# A minibinder against the copper-sensing repressor CsoR

The target was CsoR, repressor of the copZA operon, from Cyanobacteriota.

Target sequence: MPHAQQQQVLNRLARIKGHIEGIQGMIEADRSCPDVVLQLVAVRSALNKVAQIVLLDHIEHCLIEATEMGEFEGELKNFEKALDLLI

Starting binder sequence: SEREEAIREIRAVLAELRRGREARLEELAAQENTLEPIERRGDMSREEILDAIASEEAEAEAEDIRYLYFLKREIRRLRRLLDELQRLQQ

Here is the predicted structure of the unmutated complex.
Amino acid sequence: MPHAQQQQVLNRLARIKGHIEGIQGMIEADRSCPDVVLQLVAVRSALNKVAQIVLLDHIEHCLIEATEMGEFEGELKNFEKALDLLI
Amino acid sequence: SEREEAIREIRAVLAELRRGREARLEELAAQENTLEPIERRGDMSREEILDAIASEEAEAEAEDIRYLYFLKREIRRLRRLLDELQRLQQ
Repeated sequence: MPHAQQQQVLNRLARIKGHIEGIQGMIEADRSCPDVVLQLVAVRSALNKVAQIVLLDHIEHCLIEATEMGEFEGELKNFEKALDLLI
Repeated sequence: SEREEAIREIRAVLAELRRGREARLEELAAQENTLEPIERRGDMSREEILDAIASEEAEAEAEDIRYLYFLKREIRRLRRLLDELQRLQQ
């Protein structure tokens, strides 16, 4: 993973970690269920963005640095399986 | 020749994938910069906050899904072209 993409992923994860800690504080403070659920939805959305960045970096390596061969088709099958997890 | 045409189409798909990847990464980086300024919950009613977050989530999810289905379509095209190329080499 290129350093620029790695840093973006790490920055996003750090923000998600802080967001989760904030949700823990909301639960400890007995905040209402809808407030907590909304924050959990926001965290899920942020994780989906991270997953996209990781997947996009993976396709670059698979399609350009592959390979010897024959395994290019296998890499495409594996990539499609990973896509299906995010759809 | 059929083989040359298949190779040309594979190159076109790869170029489209690279261009789409670059555009999507740039788009996501821009969204990273705007995520923090949107938190204005102190002056909103509960219903306004719920509506705003639901709308943002729906829009973000739609963008994610559009891009992932584009990837899926192009990967399937690429797989079919590679299968065809292998057949033509035998």

All complexes were modeled, and every outcome is a prediction drawn from those models, not a measurement.

## The binder's loop and the face opposite target Q52 and L56

The first step changed R to N at binder position 41, a loop residue with no stable target contact. The variant ranked level with the parent, the best design so far, and was not kept. Asparagine made no lasting contact either, which probably explains the indifference.

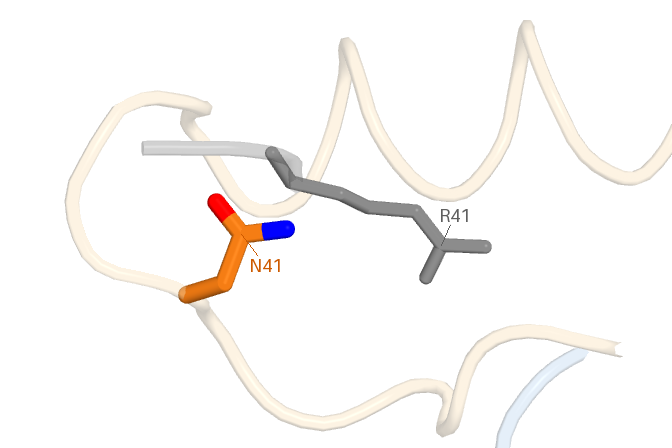
R to N at position 41, with the old binder overlaid on the new pose, the old side chain gray, the new one orange and no target residue (blue in other close-ups) near enough to draw. These views use one predicted model apiece and draw its polar contacts as dashes; the text goes by what most predictions agree on, which may be fewer bonds.

Next came L to F at position 14, L to N at 28 and D to E at 64. L14 had touched target L63, while L28 lay against target K49 and hydrogen-bonded to R12 through the backbone. D64 had formed a salt bridge with target K49 and a hydrogen bond with Q52. The variant scored far below the parent and could not be placed reliably on the target, so no single mutation could be blamed.

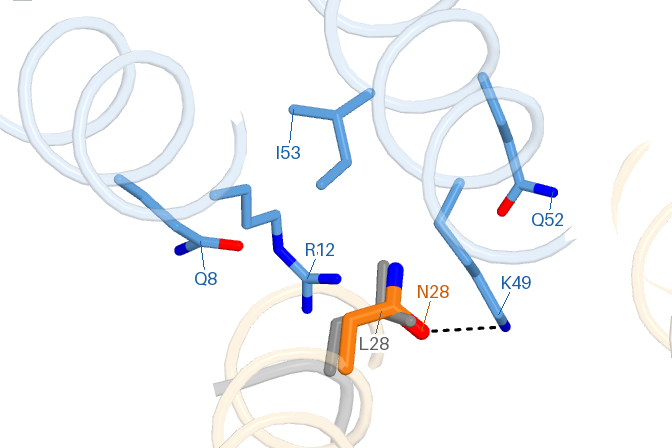
L to N at position 28, with target Q8, R12, K49, Q52 and I53.

The third step made R to V at position 24, L to Y at 25 and E to L at 32, all on the first helix. R24 had hydrogen-bonded to target Q52 and rested on L56, L25 had touched target Q5, I53 and L56, and E32 had paired with target R15. The set was predicted to be very damaging. No dependable pose emerged, perhaps because polar contacts were removed while a bulky ring was added.

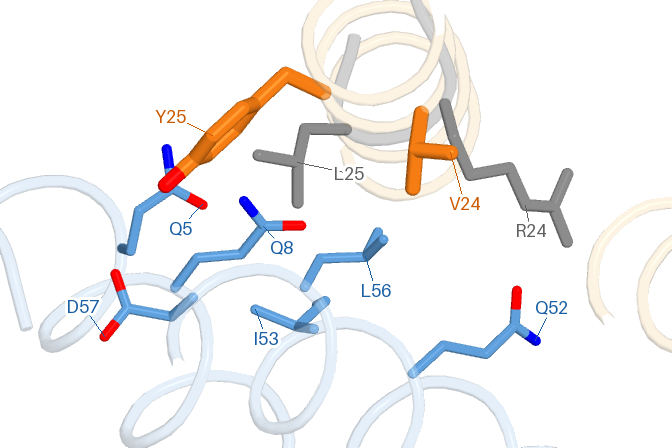
R to V at position 24 and L to Y at 25, overlaid on the parent's pose, with target Q5, Q52, I53 and L56.

Another step combined R to A at position 21, E to D at 32 and L to Q at 71. R21 had touched target L56 and E60 and hydrogen-bonded to the L56 backbone, E32 had paired with target R15, and L71 had met target L83. This ranked worse. A21 kept only the L56 packing, D32 bridged to target R12 and R15, and Q71 stayed on L83. Lost contact at 21 or a polar group against leucine may have contributed.

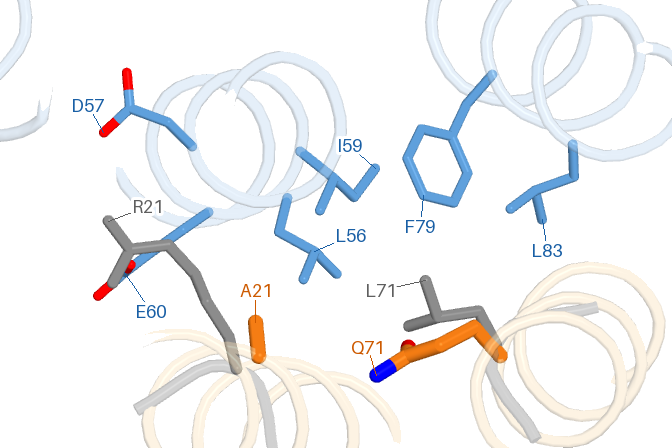
R to A at position 21 and L to Q at 71, with target L56, E60, F79 and L83.

R to L at position 18, E to S at 32 and L to E at 35 followed. R18 had touched target I64, E32 had its R15 salt bridge, and L35 had only grazed target R12 and R15. The set was predicted to be tolerated, without displacing the parent. L18 met target L63, S32 met Q8 and E35 lay against R15, where its charge may have offset the missing glutamate.

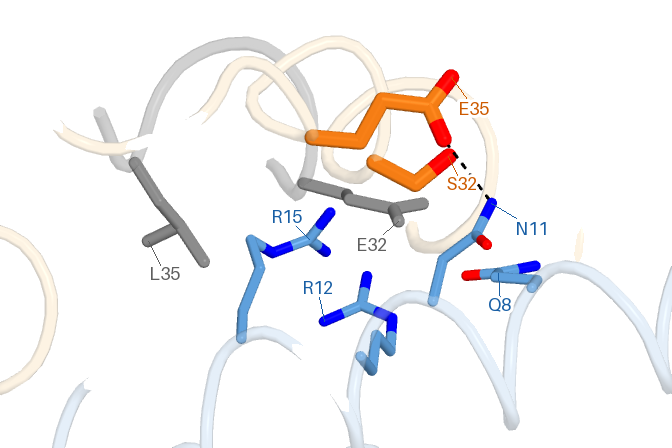
E to S at position 32 and L to E at 35, with target Q8, N11, R12 and R15.

R to W at position 21 then replaced the arginine beside target L56 and E60. It scored about the same as the parent, which stayed. Tryptophan lost the backbone hydrogen bond but spread across target L56, I59, E60 and L63, plausibly an even trade.

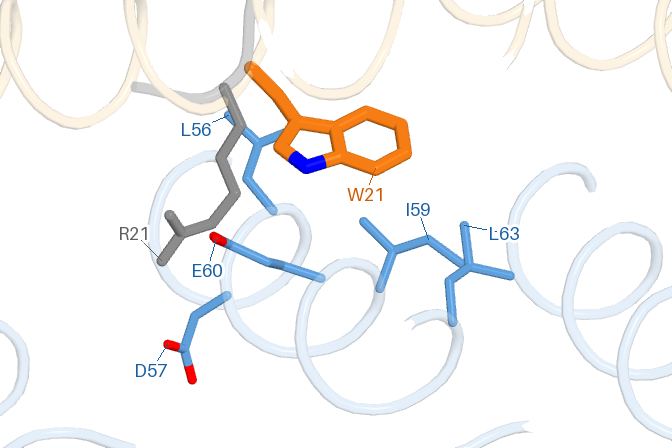
R to W at position 21, with target L56, I59, E60 and L63.

R to S at position 24 changed only the residue that contacted target Q52 and L56. The variant ranked far worse, and its placement was uncertain. Serine was probably too short to stand in for arginine there.

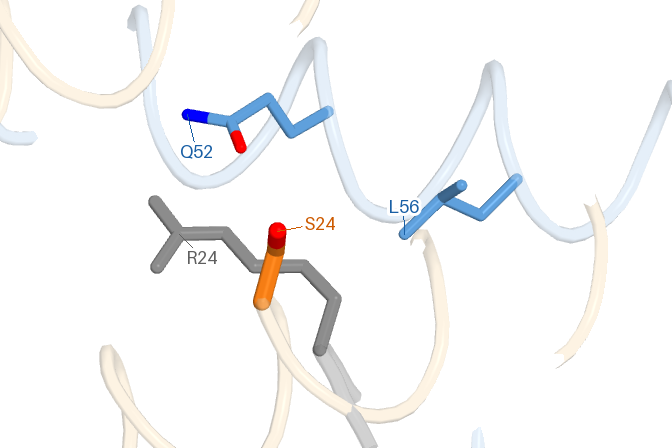
R to S at position 24, overlaid on the parent's pose, with target Q52 and L56.

The next step made R to Q at position 21, E to D at 36 and L to E at 68. R21 had contacted target L56 and E60, E36 had no steady partner, and L68 had lain against target L83, L86 and I87. The variant scored below the parent. The pose shifted, with Q21 keeping the L56 hydrogen bond, D36 still unengaged and E68 touching only I87. A charge on that hydrophobic patch was a likely cost, though it was not tested alone.

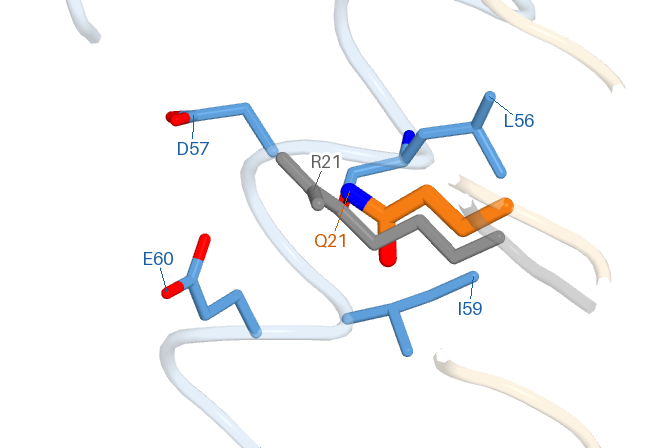
R to Q at position 21, with target L56, D57, I59 and E60.

## The second helix and the site at target Q52

On the binder's second helix, one step made L to M at position 50, A to V at 58 and R to I at 79. L50 had touched target L38, A58 had no stable contact, and R79 had lain along target L76 and K77 while pairing with E80. The variant ranked far better and became the parent, carrying all three mutations forward.

M50 reached target H19, G22, I23, M26 and Q39, V58 brushed L38, and I79 kept the L76 and K77 packing without the salt bridge. Binder E47 gained a salt bridge to target R31, and binder D51 a hydrogen bond to target Q39. Flexible methionine may have seated this end of the helix better, but no mutation was isolated.

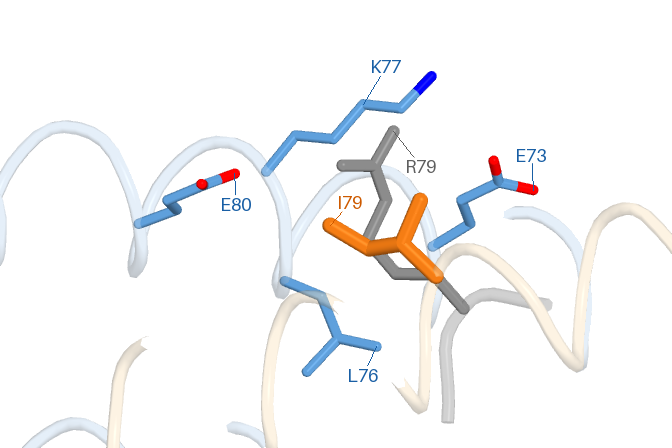
R to I at position 79, with target E73, L76, K77 and E80.

R to Y at position 24 again replaced the arginine facing target Q52 and L56. It was predicted to be strongly damaging. Tyrosine kept both contacts, so these did not explain the drop, although binder Q31, E32 and M50 lost some packing. Taken with serine, this suggested a need for arginine's combination of reach, flexibility and charge.

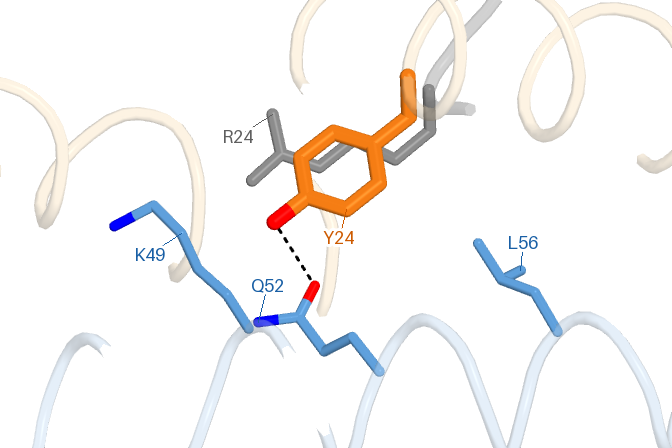
R to Y at position 24, with target K49, Q52 and L56.

L to A at position 82 shortened a side chain that had touched target M69, F72 and E73. The variant scored above the parent and replaced it. Alanine lost F72 but kept the other contacts, and binder I10 and Q86 now reached target M69. The smaller residue may have let the helices settle closer there.

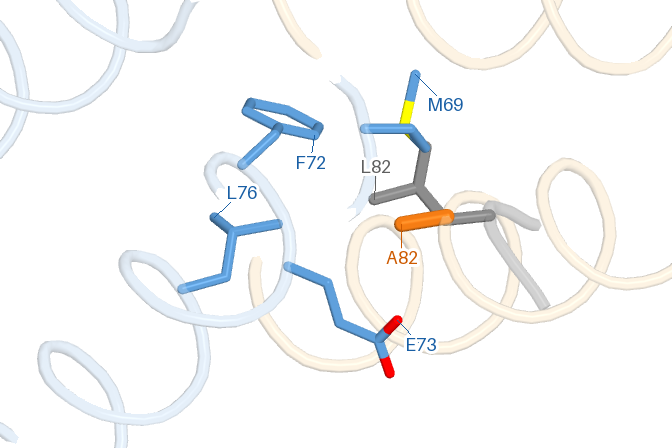
L to A at position 82, with target M69, F72, E73 and L76.

## The target's arginine patch and C-terminal surface

The following step made E to S at position 32, E to Y at 57 and Y to F at 69. E32 had touched target Q8 and R12 and paired with R15. E57 had contacted target S45 and A46 and paired with K49, and Y69 had met target I87. This ranked worse. S32 made only glancing contact, Y57 added packing on target A42 and S45, and F69 stayed on I87. Giving up both salt bridges, with no new acid nearby, probably outweighed the added packing.

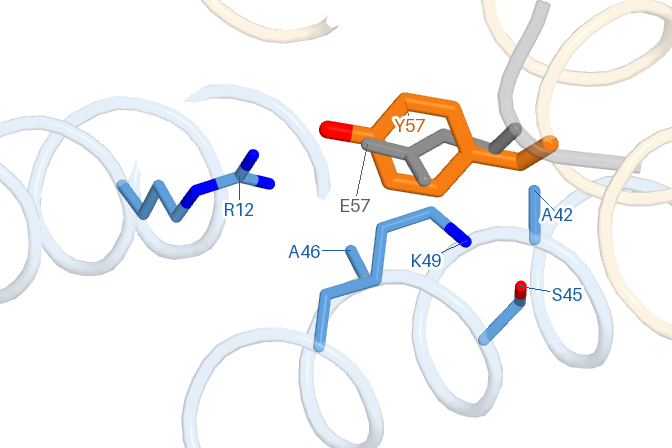
E to Y at position 57, with target A42, S45, A46 and K49.

Then came E to L at position 32, A to S at 54 and L to F at 68. E32 had paired with target R15, A54 had skimmed target H19, Q39 and A42, and L68 had touched target Q52, L83, L86 and I87. The variant scored far below the parent. L32 touched only Q8, S54 hydrogen-bonded to Q39, and F68 extended to target N48 and L55. The lost charge pair or crowding by the ring could have been responsible.

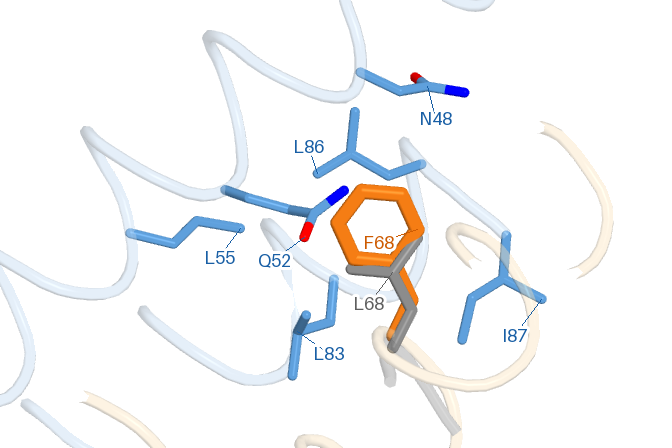
L to F at position 68, with target N48, Q52, L55, L83, L86 and I87.

L to M at position 25 altered the residue lying on target Q5, I53 and L56. It was predicted to be damaging. Methionine lost Q5, and binder E39 and I53 lost contact with target R15. Branched leucine may have held the first helix in a better position.

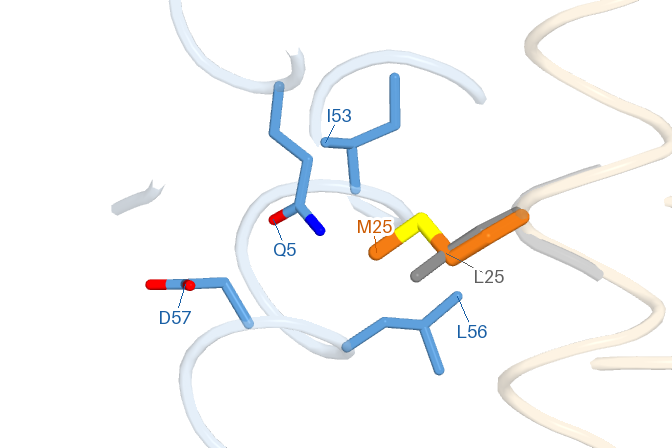
L to M at position 25, with target Q5, I53, L56 and D57.

E to D at position 32 shortened the acid that contacted target Q8, R12 and R15. The variant ranked worse. Aspartate kept Q8 and the R15 salt bridge but lost R12, and binder Q31 lost its hydrogen bond to R12. Length apparently mattered even with the charge preserved.

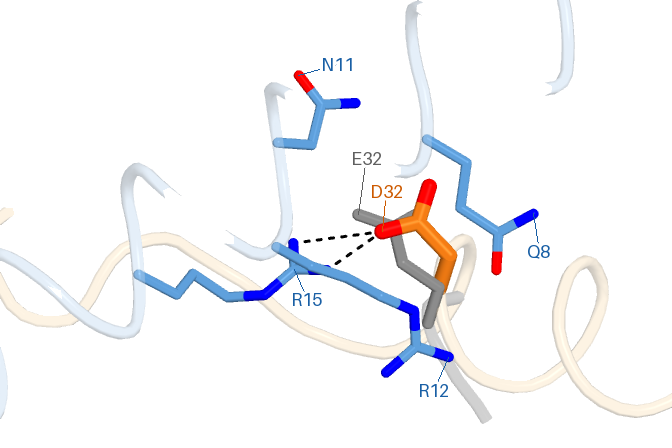
E to D at position 32, with target Q8, N11, R12 and R15.

D to A at position 83 removed a negative charge close to target E73. The variant ranked alongside the parent and was not adopted. Alanine hardly reached E73, and binder A82 and L85 lost target M69. The repulsion may have been weak, or its relief offset by lost packing.

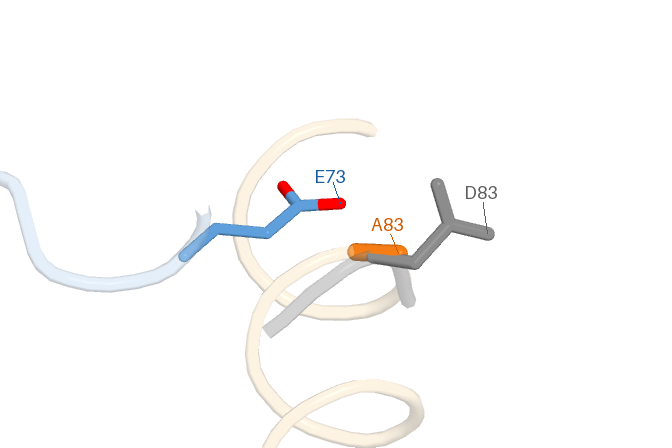
D to A at position 83, with target E73.

A further step made L to I at position 14, E to D at 32 and L to W at 68. L14 had touched target L63 and F72, E32 the site around target R15, and L68 target Q52, L83, L86 and I87. The set was predicted to be severely damaging. The pose moved, I14 lost F72, D32 had no steady contact, and W68 added target L55. The large ring may have displaced the binder, but its effect could not be separated from the others.

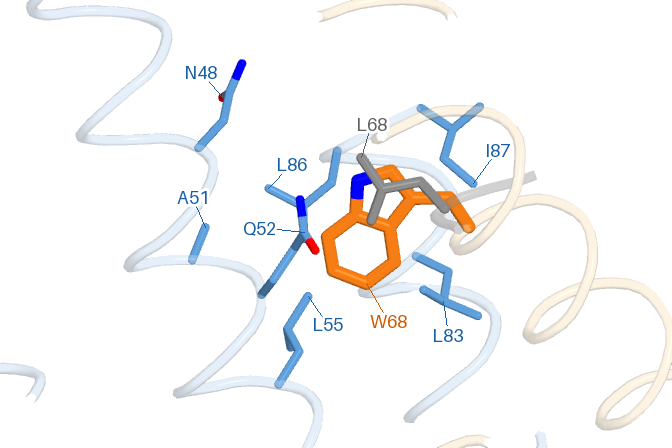
L to W at position 68, with target Q52, L55, L83, L86 and I87.

## The interface as a whole

The best design carried L to M at position 50, A to V at 58, R to I at 79 and L to A at 82. It ranked far better than the start, with a confidently modeled interface.

Final binder sequence: SEREEAIREIRAVLAELRRGREARLEELAAQENTLEPIERRGDMSREEIMDAIASEEVEAEAEDIRYLYFLKREIRRLIRLADELQRLQQ

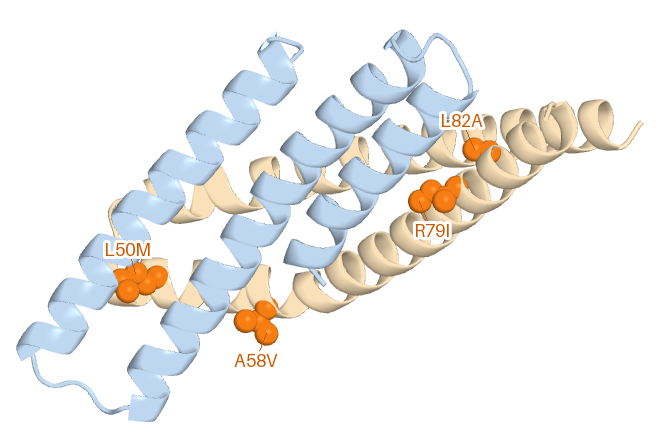
The final complex, with the target pale blue, the binder pale orange and side chains that differ from the start as orange spheres.

On the binder's first helix, the predictions favored arginine at 24 against target Q52 and L56, leucine at 25 against target I53 and L56, and glutamate at 32 facing target R12 and R15. Each fared worse when replaced alone. Position 21 accepted either arginine or tryptophan.

On the second helix, they favored small alanine at 82 near target M69. As a group, they also favored methionine at 50 near target H19 and I23, valine at 58, and isoleucine at 79 against target L76. The best design kept acids at 57 and 64 opposite target K49, and leucines at 68 and 71 on the hydrophobic surface around target L83.

The predictions argued against replacing R24, even with its contacts preserved, and against shortening E32. More tentatively, because these mutations came in combinations, they disfavored a charge or an aromatic ring at 68 and the removal of acids facing target R15 and K49 without a nearby substitute.